Scientist: A tryptophan sits among the helices of this site on the DUF29 domain-containing protein from Rhodovibrio. The target sequence is MAGNDLYHRDYYRWTREQAARLRALAYRQEQEAGAPGEGSGLDVAHLAEEVAQAGRLELNRVTQYLTSTLIYVLEAAWLQHAPANRRWRGEAKSAAREAYQAFTDGMRPDLNIREIWADAVEETNVRLRETGEEMLPADVSCPLALDDLLARRLDANAAVSRVRAALLGDDGQGPCAAGPASPAS

Our 65-residue minibinder starts as MRRIRRRYLRQLFRQLFRFFQLFQEVVQRERRSGEFSREFIELVRAVARIMEYRFQRISRALRRS

A model of the two together, with the target as the first chain:
């Protein structure tokens, strides 16, 4: 019908609204049948959940790209002198661009930057341990907002600088990354 | 990046297959019954739009490869 309908503007939000409509329909069908189960022959509740899952797939993709962005930013911030540092900054930019391209505004309430950061820190520590590097300091809060990451062209140097400051506190005395290069992930 | 894209493609195909199965079941039940014709149209429309989105995303991902 209209070229600016919700399906075209914000597929994620559209799937959530469609799933809600289907759930409401399923509830009405159960009330009309008087008995649970096979009144209509259509499993509308199951369809509602498949529609919701379609939207969740898109949310998961954005979440995965944002997590990758933060992993590369953390590596570049922590291992300042590693030979891979330039590559990590480039990878962060690429991952952020993918997140930006997949993002729709309806996802915003369901993108939890604190959880994404926690997952990125955990994965970064796995990588650091595997390469014999010192792990990140505990209890560092994410210094970046969601909108800092959702950018067509991430300012990777600014993001790395802000994360490094947070990792080091205010003294700049964190580990020097003059050690061996990180293995390819 | 390539790993995330490949996982996404696998998930898109998996979901497309599930929607195709659901769509076939819906069509078979409509052939046997005239009930829920208005509500049936809404269900078919939703399924068709999700399948369309999946095809568009798969096609886009294949062209970028």
């Amino acid at each position: 019908m209209a070229g600016n309908d919700l399906y075209h503007r914000d597929y994620y939000r559209w799937t959530r609204e469609q799933a809600a409509r289907l759930r409401a329909l399923a509830y009405r069908q159960e009330q009309e049948a008087g008995a649970p189960g096979e009144g209509s022959g259509l499993d509308v509740a199951h369809l509602a959940e498949e529609v919701a899952q379609a939207g969740r797939l898109e949310l998961n993709r954005v979440t995965q790209y944002l997590t990758s962005t933060l992993i590369y930013v953390l590596e570049a911030a922590w291992l300042q002198h590693a030979p891979a540092n330039r590559r990590w900054r480039g990878e962060a930019k690429s991952a952020a661009r993918e997140a930006y391209q997949a993002f729709t505004d309806g996802m915003r309430p369901d993108l939890n930057i604190r959880e994404i950061w926690a997952d990125a820190v955990e994965e970064t520590n796995v990588r650091l341990r595997e390469t014999g590097e010192e792990m990140l300091p505990a209890d560092v809060s994410c210094p970046l907002a969601l909108d800092d990451l959702l950018a067509r062209r991430l300012d990777a140097n600014a993001a790395v600088s802000r994360v490094r400051a947070a990792l080091l506190g205010d003294d700049g005395q964190g580990p020097c990354a003059a050690g061996p290069a990180s293995p390819a992930s | 990046m390539r790993r995330i894209r490949r996982r996404y493609l696998r998930q898109l195909f998996r979901q497309l297959f599930r929607f195709f199965q659901l769509f076939q079941e819906v069509v078979q039940r409509e052939r046997r019954s005239g009930e829920f014709s208005r509500e049936f149209i809404e269900l078919v429309r939703a399924v068709a739009r999700i399948m369309e989105y999946r095809f568009q995303r798969i096609s886009r991902a294949l062209r970028r490869s």

How does it meet that tryptophan?

Colleague: The binder's second helix lays R49 and I50 against it, at target W14, while the first helix runs along target L47, L57 and Y65. Every structure and outcome here is computed, with nothing measured in a lab.

Scientist: Each candidate is compared with the working design, the best so far. What about E52→Q, where the second helix just grazes target Y7?

Colleague: Predicted binding is about the same, so the starting design stays. Glutamine grazes Y7 too, and the charge seems to matter little at this edge.

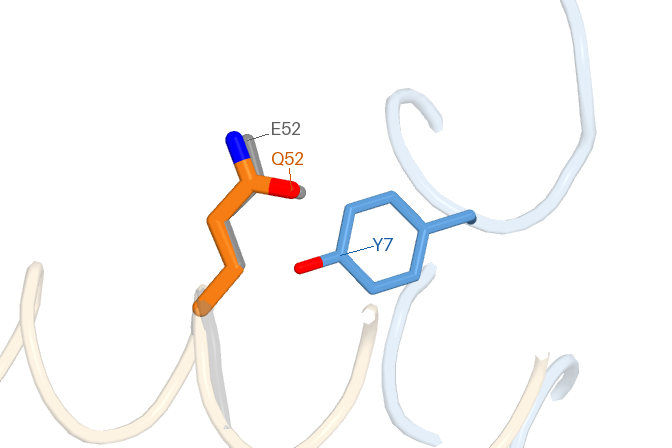
Binder E52→Q beside target Y7, with the old side chain gray, the new one orange and the target blue. Throughout, dashed lines are the polar contacts of just the one model drawn; the discussion ignores those that don't recur across predictions.

Scientist: Take Y8→L, Y53→L and R64→F. Binder Y8 packs against target L57, E58 and R61, hydrogen-bonding to E58. Binder Y53 meets target Y7, Y11 and E58, and binder R64 forms a salt bridge with target E98.

Colleague: That candidate is far less likely to bind, by the model, and is dropped. It has no reliable placement on the target. Losing both rings and a charge pair could explain this, but the edits can't be separated.

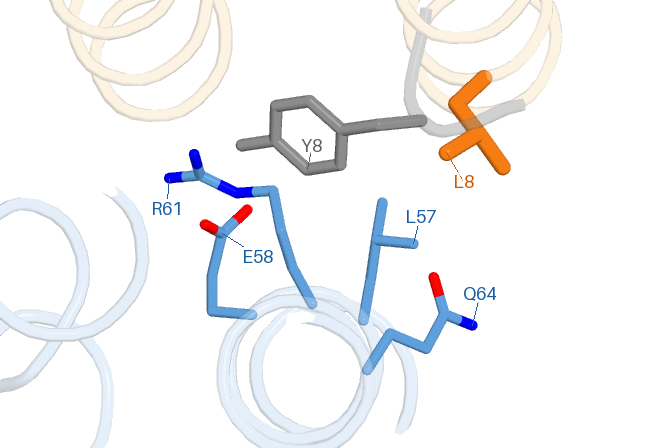
Binder Y8→L, overlaid on the earlier pose, with target L57, E58, R61 and Q64.

Scientist: And Y8→R, E52→M and R64→K, changing the ring by target E58, the light touch on target Y7 and the bridge to target E98?

Colleague: They are predicted to impair binding and are discarded. Again the pose is uncertain. Lysine keeps the charge at binder position 64, so suspicion leans toward losing Y8, though that is only an inference.

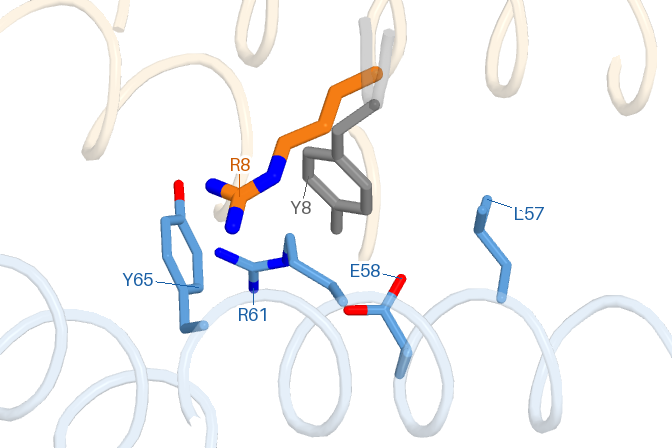
Binder Y8→R, overlaid on the earlier pose, with target L57, E58, R61 and Y65.

Scientist: Binder R57, in the second helix, lies close to target R61. What does R57→M do?

Colleague: It is predicted to stabilize the complex and enters the working design. Methionine only brushes R61, so the gain probably comes from removing repulsion between positive charges. It comes even though binder R54 loses its hydrogen bond to target A54 and its bridge to target E58.

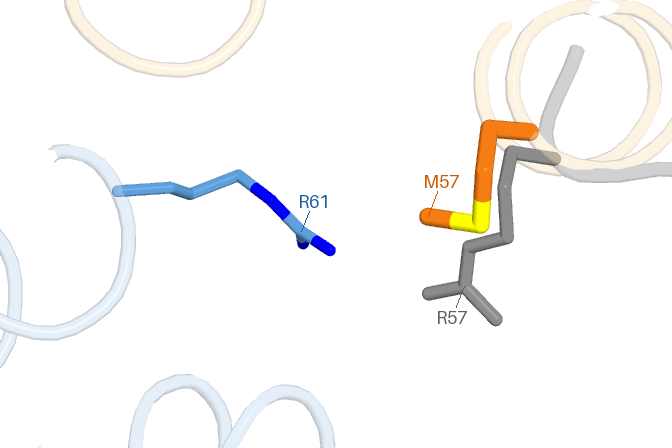
Binder R57→M beside target R61.

Scientist: Now E39→D, F40→I and R49→A. Binder E39 touches target L25 and pairs with R28, while binder F40 has no steady partner. Binder R49 pairs with target D5 and rests on Y7 and W14.

Colleague: By the model, this one is less likely to bind, and we leave it. Binder D39 keeps target L25, A49 keeps target Y7 and W14, and I40 grazes target L42. Both salt bridges vanish, but no single edit can be blamed.

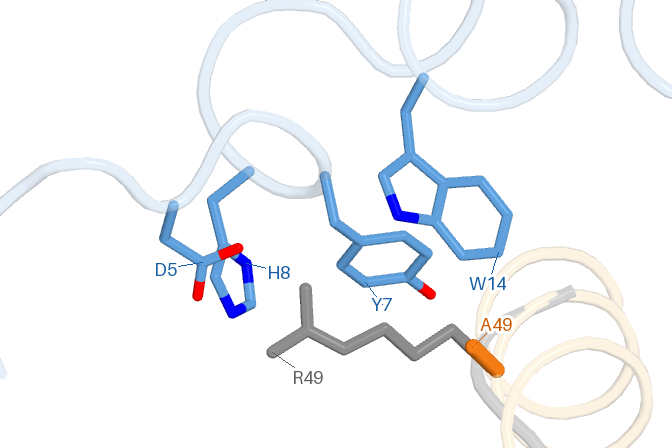
Binder R49→A with target D5, Y7, H8 and W14.

Scientist: What about Y53→E alone? That tyrosine packs against target Y7, Y11 and E58, with a backbone hydrogen bond to Y7 and another bond to E58.

Colleague: The edit is predicted to destabilize the complex, so tyrosine stays. Glutamate hardly reaches Y7 and Y11, and new contacts from binder R54 don't compensate. It likely suffers from lacking a ring and bringing negative charge near target E58.

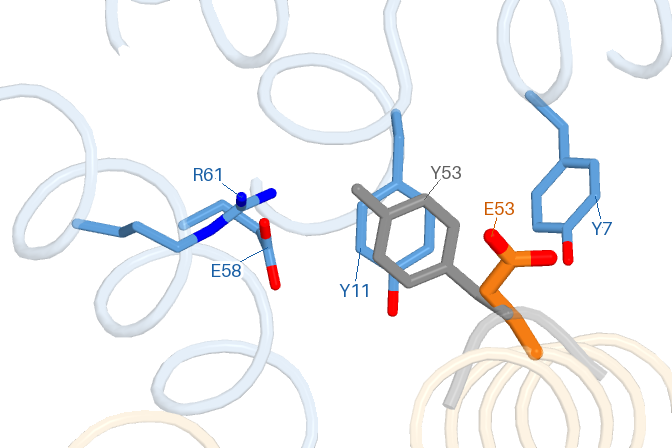
Binder Y53→E with target Y7, Y11, E58 and R61.

Scientist: Consider Q24→R, E39→D and A46→I. Binder Q24 has no regular contact, E39 meets target L25 and R28, and A46 sits against target W14 and Q18.

Colleague: Together they are predicted to improve binding, and all are carried forward. Binder R24 stays clear of the target, D39 keeps target L25, and I46 packs against target Q18 and L22. The larger hydrophobic side chain may fill that space better, although it isn't tested alone.

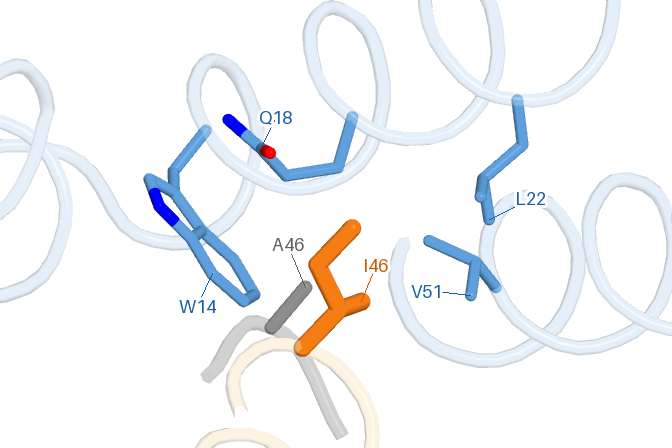
Binder A46→I with target W14, Q18, L22 and V51.

Scientist: Then M1→N, V26→A and Y53→H? The binder's terminal methionine lies on target Y65, S94, A95 and E98. Its V26 touches target L42, and its Y53 meets target Y7, Y11 and E58.

Colleague: The model finds it about as likely to bind, so none is adopted here. Binder N1 hydrogen-bonds to target S94, A26 still reaches target L42, and H53 keeps the tyrosine's contacts. Histidine's flat ring seems an adequate substitute.

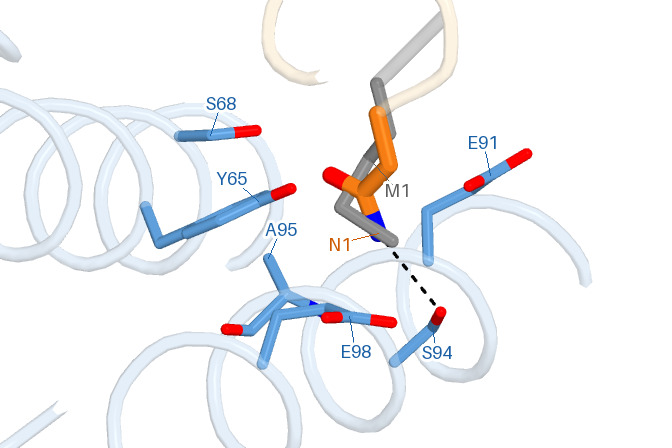
Binder M1→N with target Y65, S68, E91, S94, A95 and E98.

Scientist: Suppose Y53→H, at that same spot, comes with R6→E and R29→A. In the first helix, R6 has no steady partner, while R29 hydrogen-bonds to target S40 and touches L42.

Colleague: This candidate is more likely to bind, by the model, and becomes the working design. Binder H53 holds the same partners, E6 has none, and A29 keeps only target L42. The contacts don't explain the gain, though trimming the binder's large positive charge might contribute.

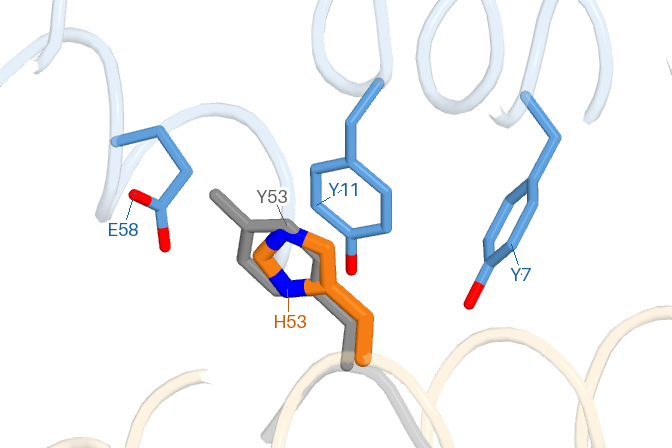
Binder Y53→H with target Y7, Y11 and E58.

Scientist: How do I4→F, Y8→R and R64→I fare? Binder I4 packs against target Q64 and Y65, Y8 now hydrogen-bonds to both target E58 and R61, and R64 pairs with target E98.

Colleague: They are predicted to destabilize the complex severely and are rejected. Binder F4 and I64 find no lasting contact, and R8 lands near target R61, as does binder R60. Lost packing and charge repulsion probably combine.

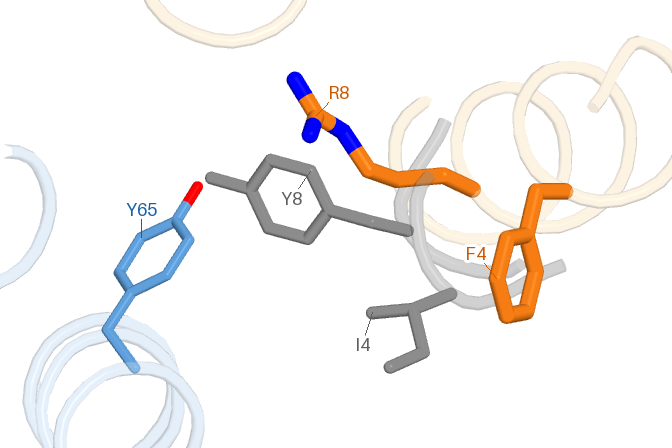
Binder Y8→R and I4→F near target Y65, with the old binder overlaid on the new pose.

Scientist: Next are L22→K, R32→L and F36→N. The binder's L22 rests on target L47 and E50, its R32 skims target G41 and L42, and its loop residue F36 has no stable contact.

Colleague: Predicted binding hardly moves, and the working design stands. Binder L32 and N36 hold no target contact. Binder K22 still packs on target L47 and hydrogen-bonds to H46, so its long carbon chain may stand in for leucine.

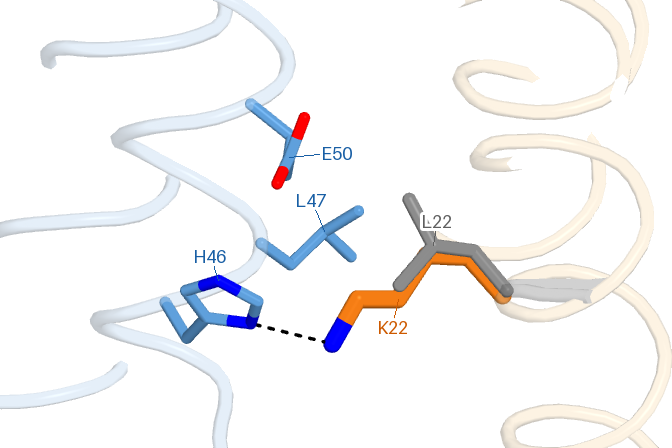
Binder L22→K with target H46, L47 and E50.

Scientist: R5→L, R7→H and L12→I change light contacts along the first helix: R5 with target Y65 and E98, R7 with target Q64, and L12 with target L57 and E58. What follows?

Colleague: The set is predicted to impair binding and isn't kept. The new residues just brush target Y65, Q64 and L57, respectively. Binder Q15 and R18 also lose packing, perhaps through a small helix shift, but the cause is unclear.

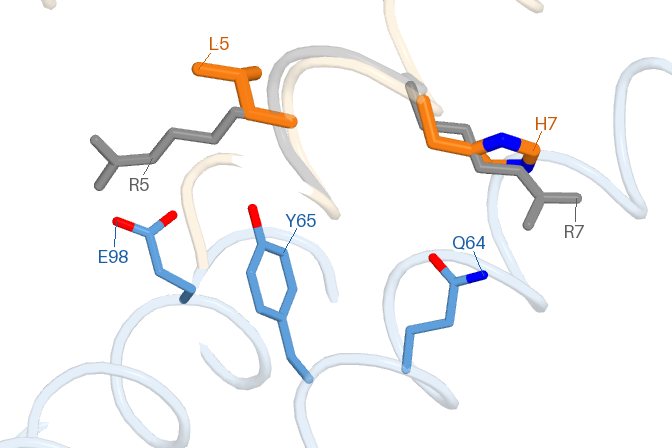
Binder R5→L and R7→H with target Q64, Y65 and E98.

Scientist: And L12→Q, L43→I and E52→R? Binder L12 grazes target L57 and E58, L43 skims target L22, L25, L42 and L47, and E52 brushes target Y7.

Colleague: The model rates this less likely to bind, so we pass over it. Yet binder Q12 gains a hydrogen bond to target E58, I43 packs on target L25, L42 and L47, and R52 grazes target Y7 and H8. Packing lost at binder R18 and L22 may offset this. New contacts alone don't ensure a better prediction.

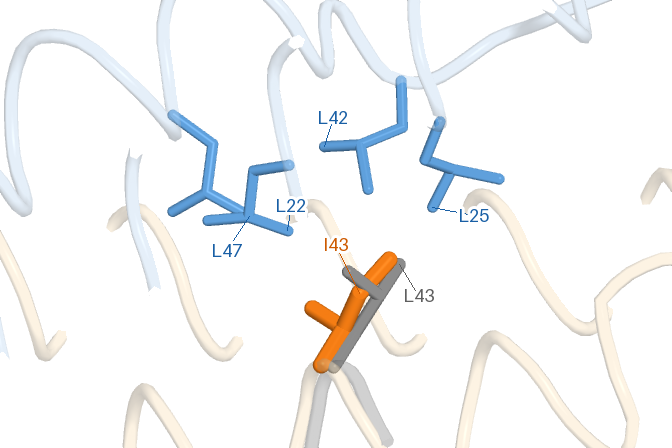
Binder L43→I with target L22, L25, L42 and L47.

Scientist: Try I4→D, R32→W and H53→I. Binder I4 lies on target Q64 and Y65, R32 is at the fringe of target G41 and L42, and H53 meets target Y7, Y11 and E58.

Colleague: These are predicted to impair binding greatly and are set aside. Binder D4 and W32 have no steady partners. Binder I53 still touches target Y7 and Y11 but loses E58 and the backbone hydrogen bond. Stripping hydrophobic packing from one position and a ring from another plausibly loosens both helices.

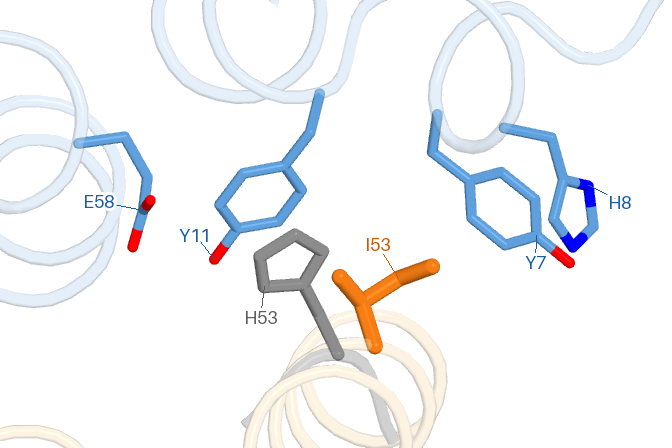
Binder H53→I with target Y7, H8, Y11 and E58.

Scientist: What of M1→N, R54→D and A61→E? Binder M1 covers target Y65, S94, A95 and E98. Binder R54 bonds to the target's A54 backbone and pairs with E58, while binder A61 has no regular contact.

Colleague: The combination is predicted to stabilize the complex and joins the working design. Binder N1 hydrogen-bonds to target S94, D54 merely grazes target Y11, and E61 forms a salt bridge with target R61. That bridge is an appealing explanation, echoing R57→M, but the credit is shared.

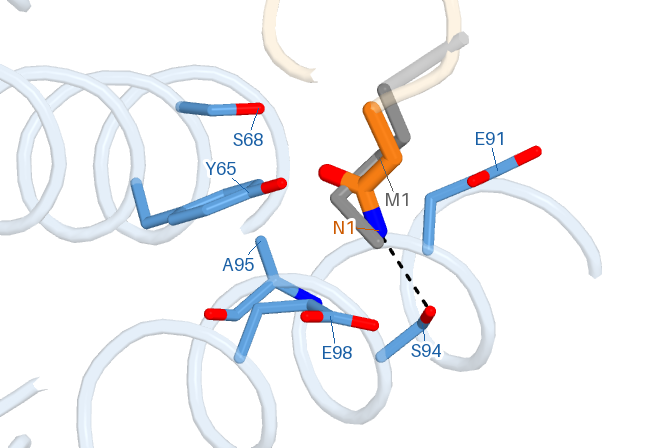
Binder M1→N with target Y65, S68, E91, S94, A95 and E98.

Scientist: Now Q11→E, F36→T and R49→A. Binder Q11 lies on target L57, F36 has no steady partner, and R49 meets target D5, Y7 and W14.

Colleague: Predicted stability is essentially unchanged, so nothing carries over. Binder E11 keeps target L57, and T36 stays free. Binder A49 loses target D5 but retains the packing and its backbone bond to Y7, suggesting that salt bridge is dispensable here.

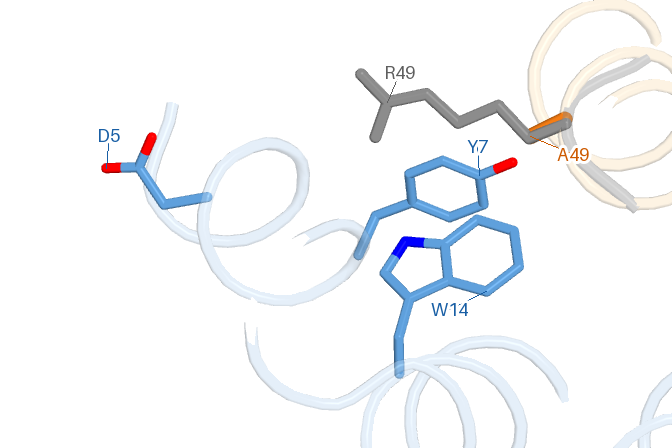
Binder R49→A with target D5, Y7 and W14.

Scientist: And if Q11→E and R49→A, replacing those same contacts, come with S59→T, where the binder's serine has no lasting contact?

Colleague: It is neither more nor less likely to bind, by the model, and the working design holds. Binder E11 and A49 behave as before, and T59 finds no partner. The earlier setback involving R49→A may therefore reflect its companion edits or the different background.

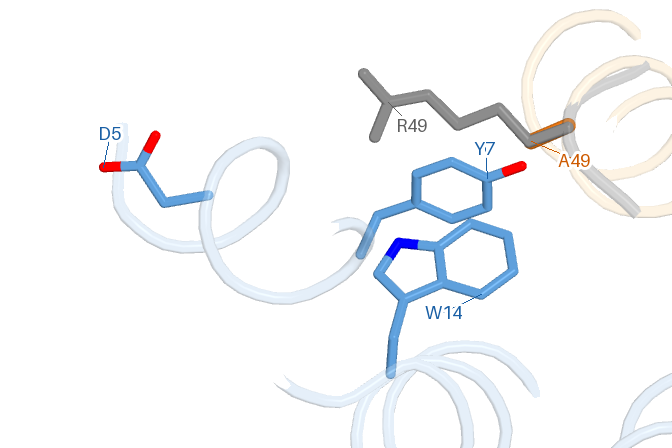
Binder R49→A beside target D5, Y7 and W14.

Scientist: Which design is best overall?

Colleague: The one completed by M1→N, R54→D and A61→E. It has a confidently modelled interface and is far more likely to bind than the start, by the model. Its sequence is NRRIRERYLRQLFRQLFRFFQLFREVVQAERRSGEFSRDFIELVRIVARIMEHDFQMISRELRRS

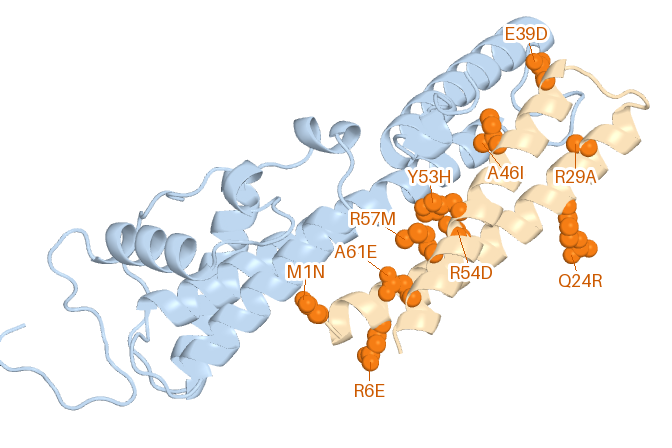
The final complex, with the target pale blue, the binder pale orange and side chains changed from the start as orange spheres.

Scientist: So what does this target want?

Colleague: The predictions favor hydrophobic packing from both helices: binder I4 on target Y65, F19 on target V51, and I46, V47 and I50 across target L22, L47 and W14. Around target E58, they favor polar rings, with tyrosine at binder position 8 and histidine or tyrosine at 53. Near target R61, they favor neutral methionine at binder position 57 and, less certainly, glutamate at 61. Binder R64 keeps its pairing with target E98, while positions 11, 22 and 49 seem more tolerant.

They disfavor glutamate at binder position 53 and arginine at 57. Every candidate replacing binder I4, Y8 or R64 is also predicted to bind worse, though always alongside other edits, so those are best preserved.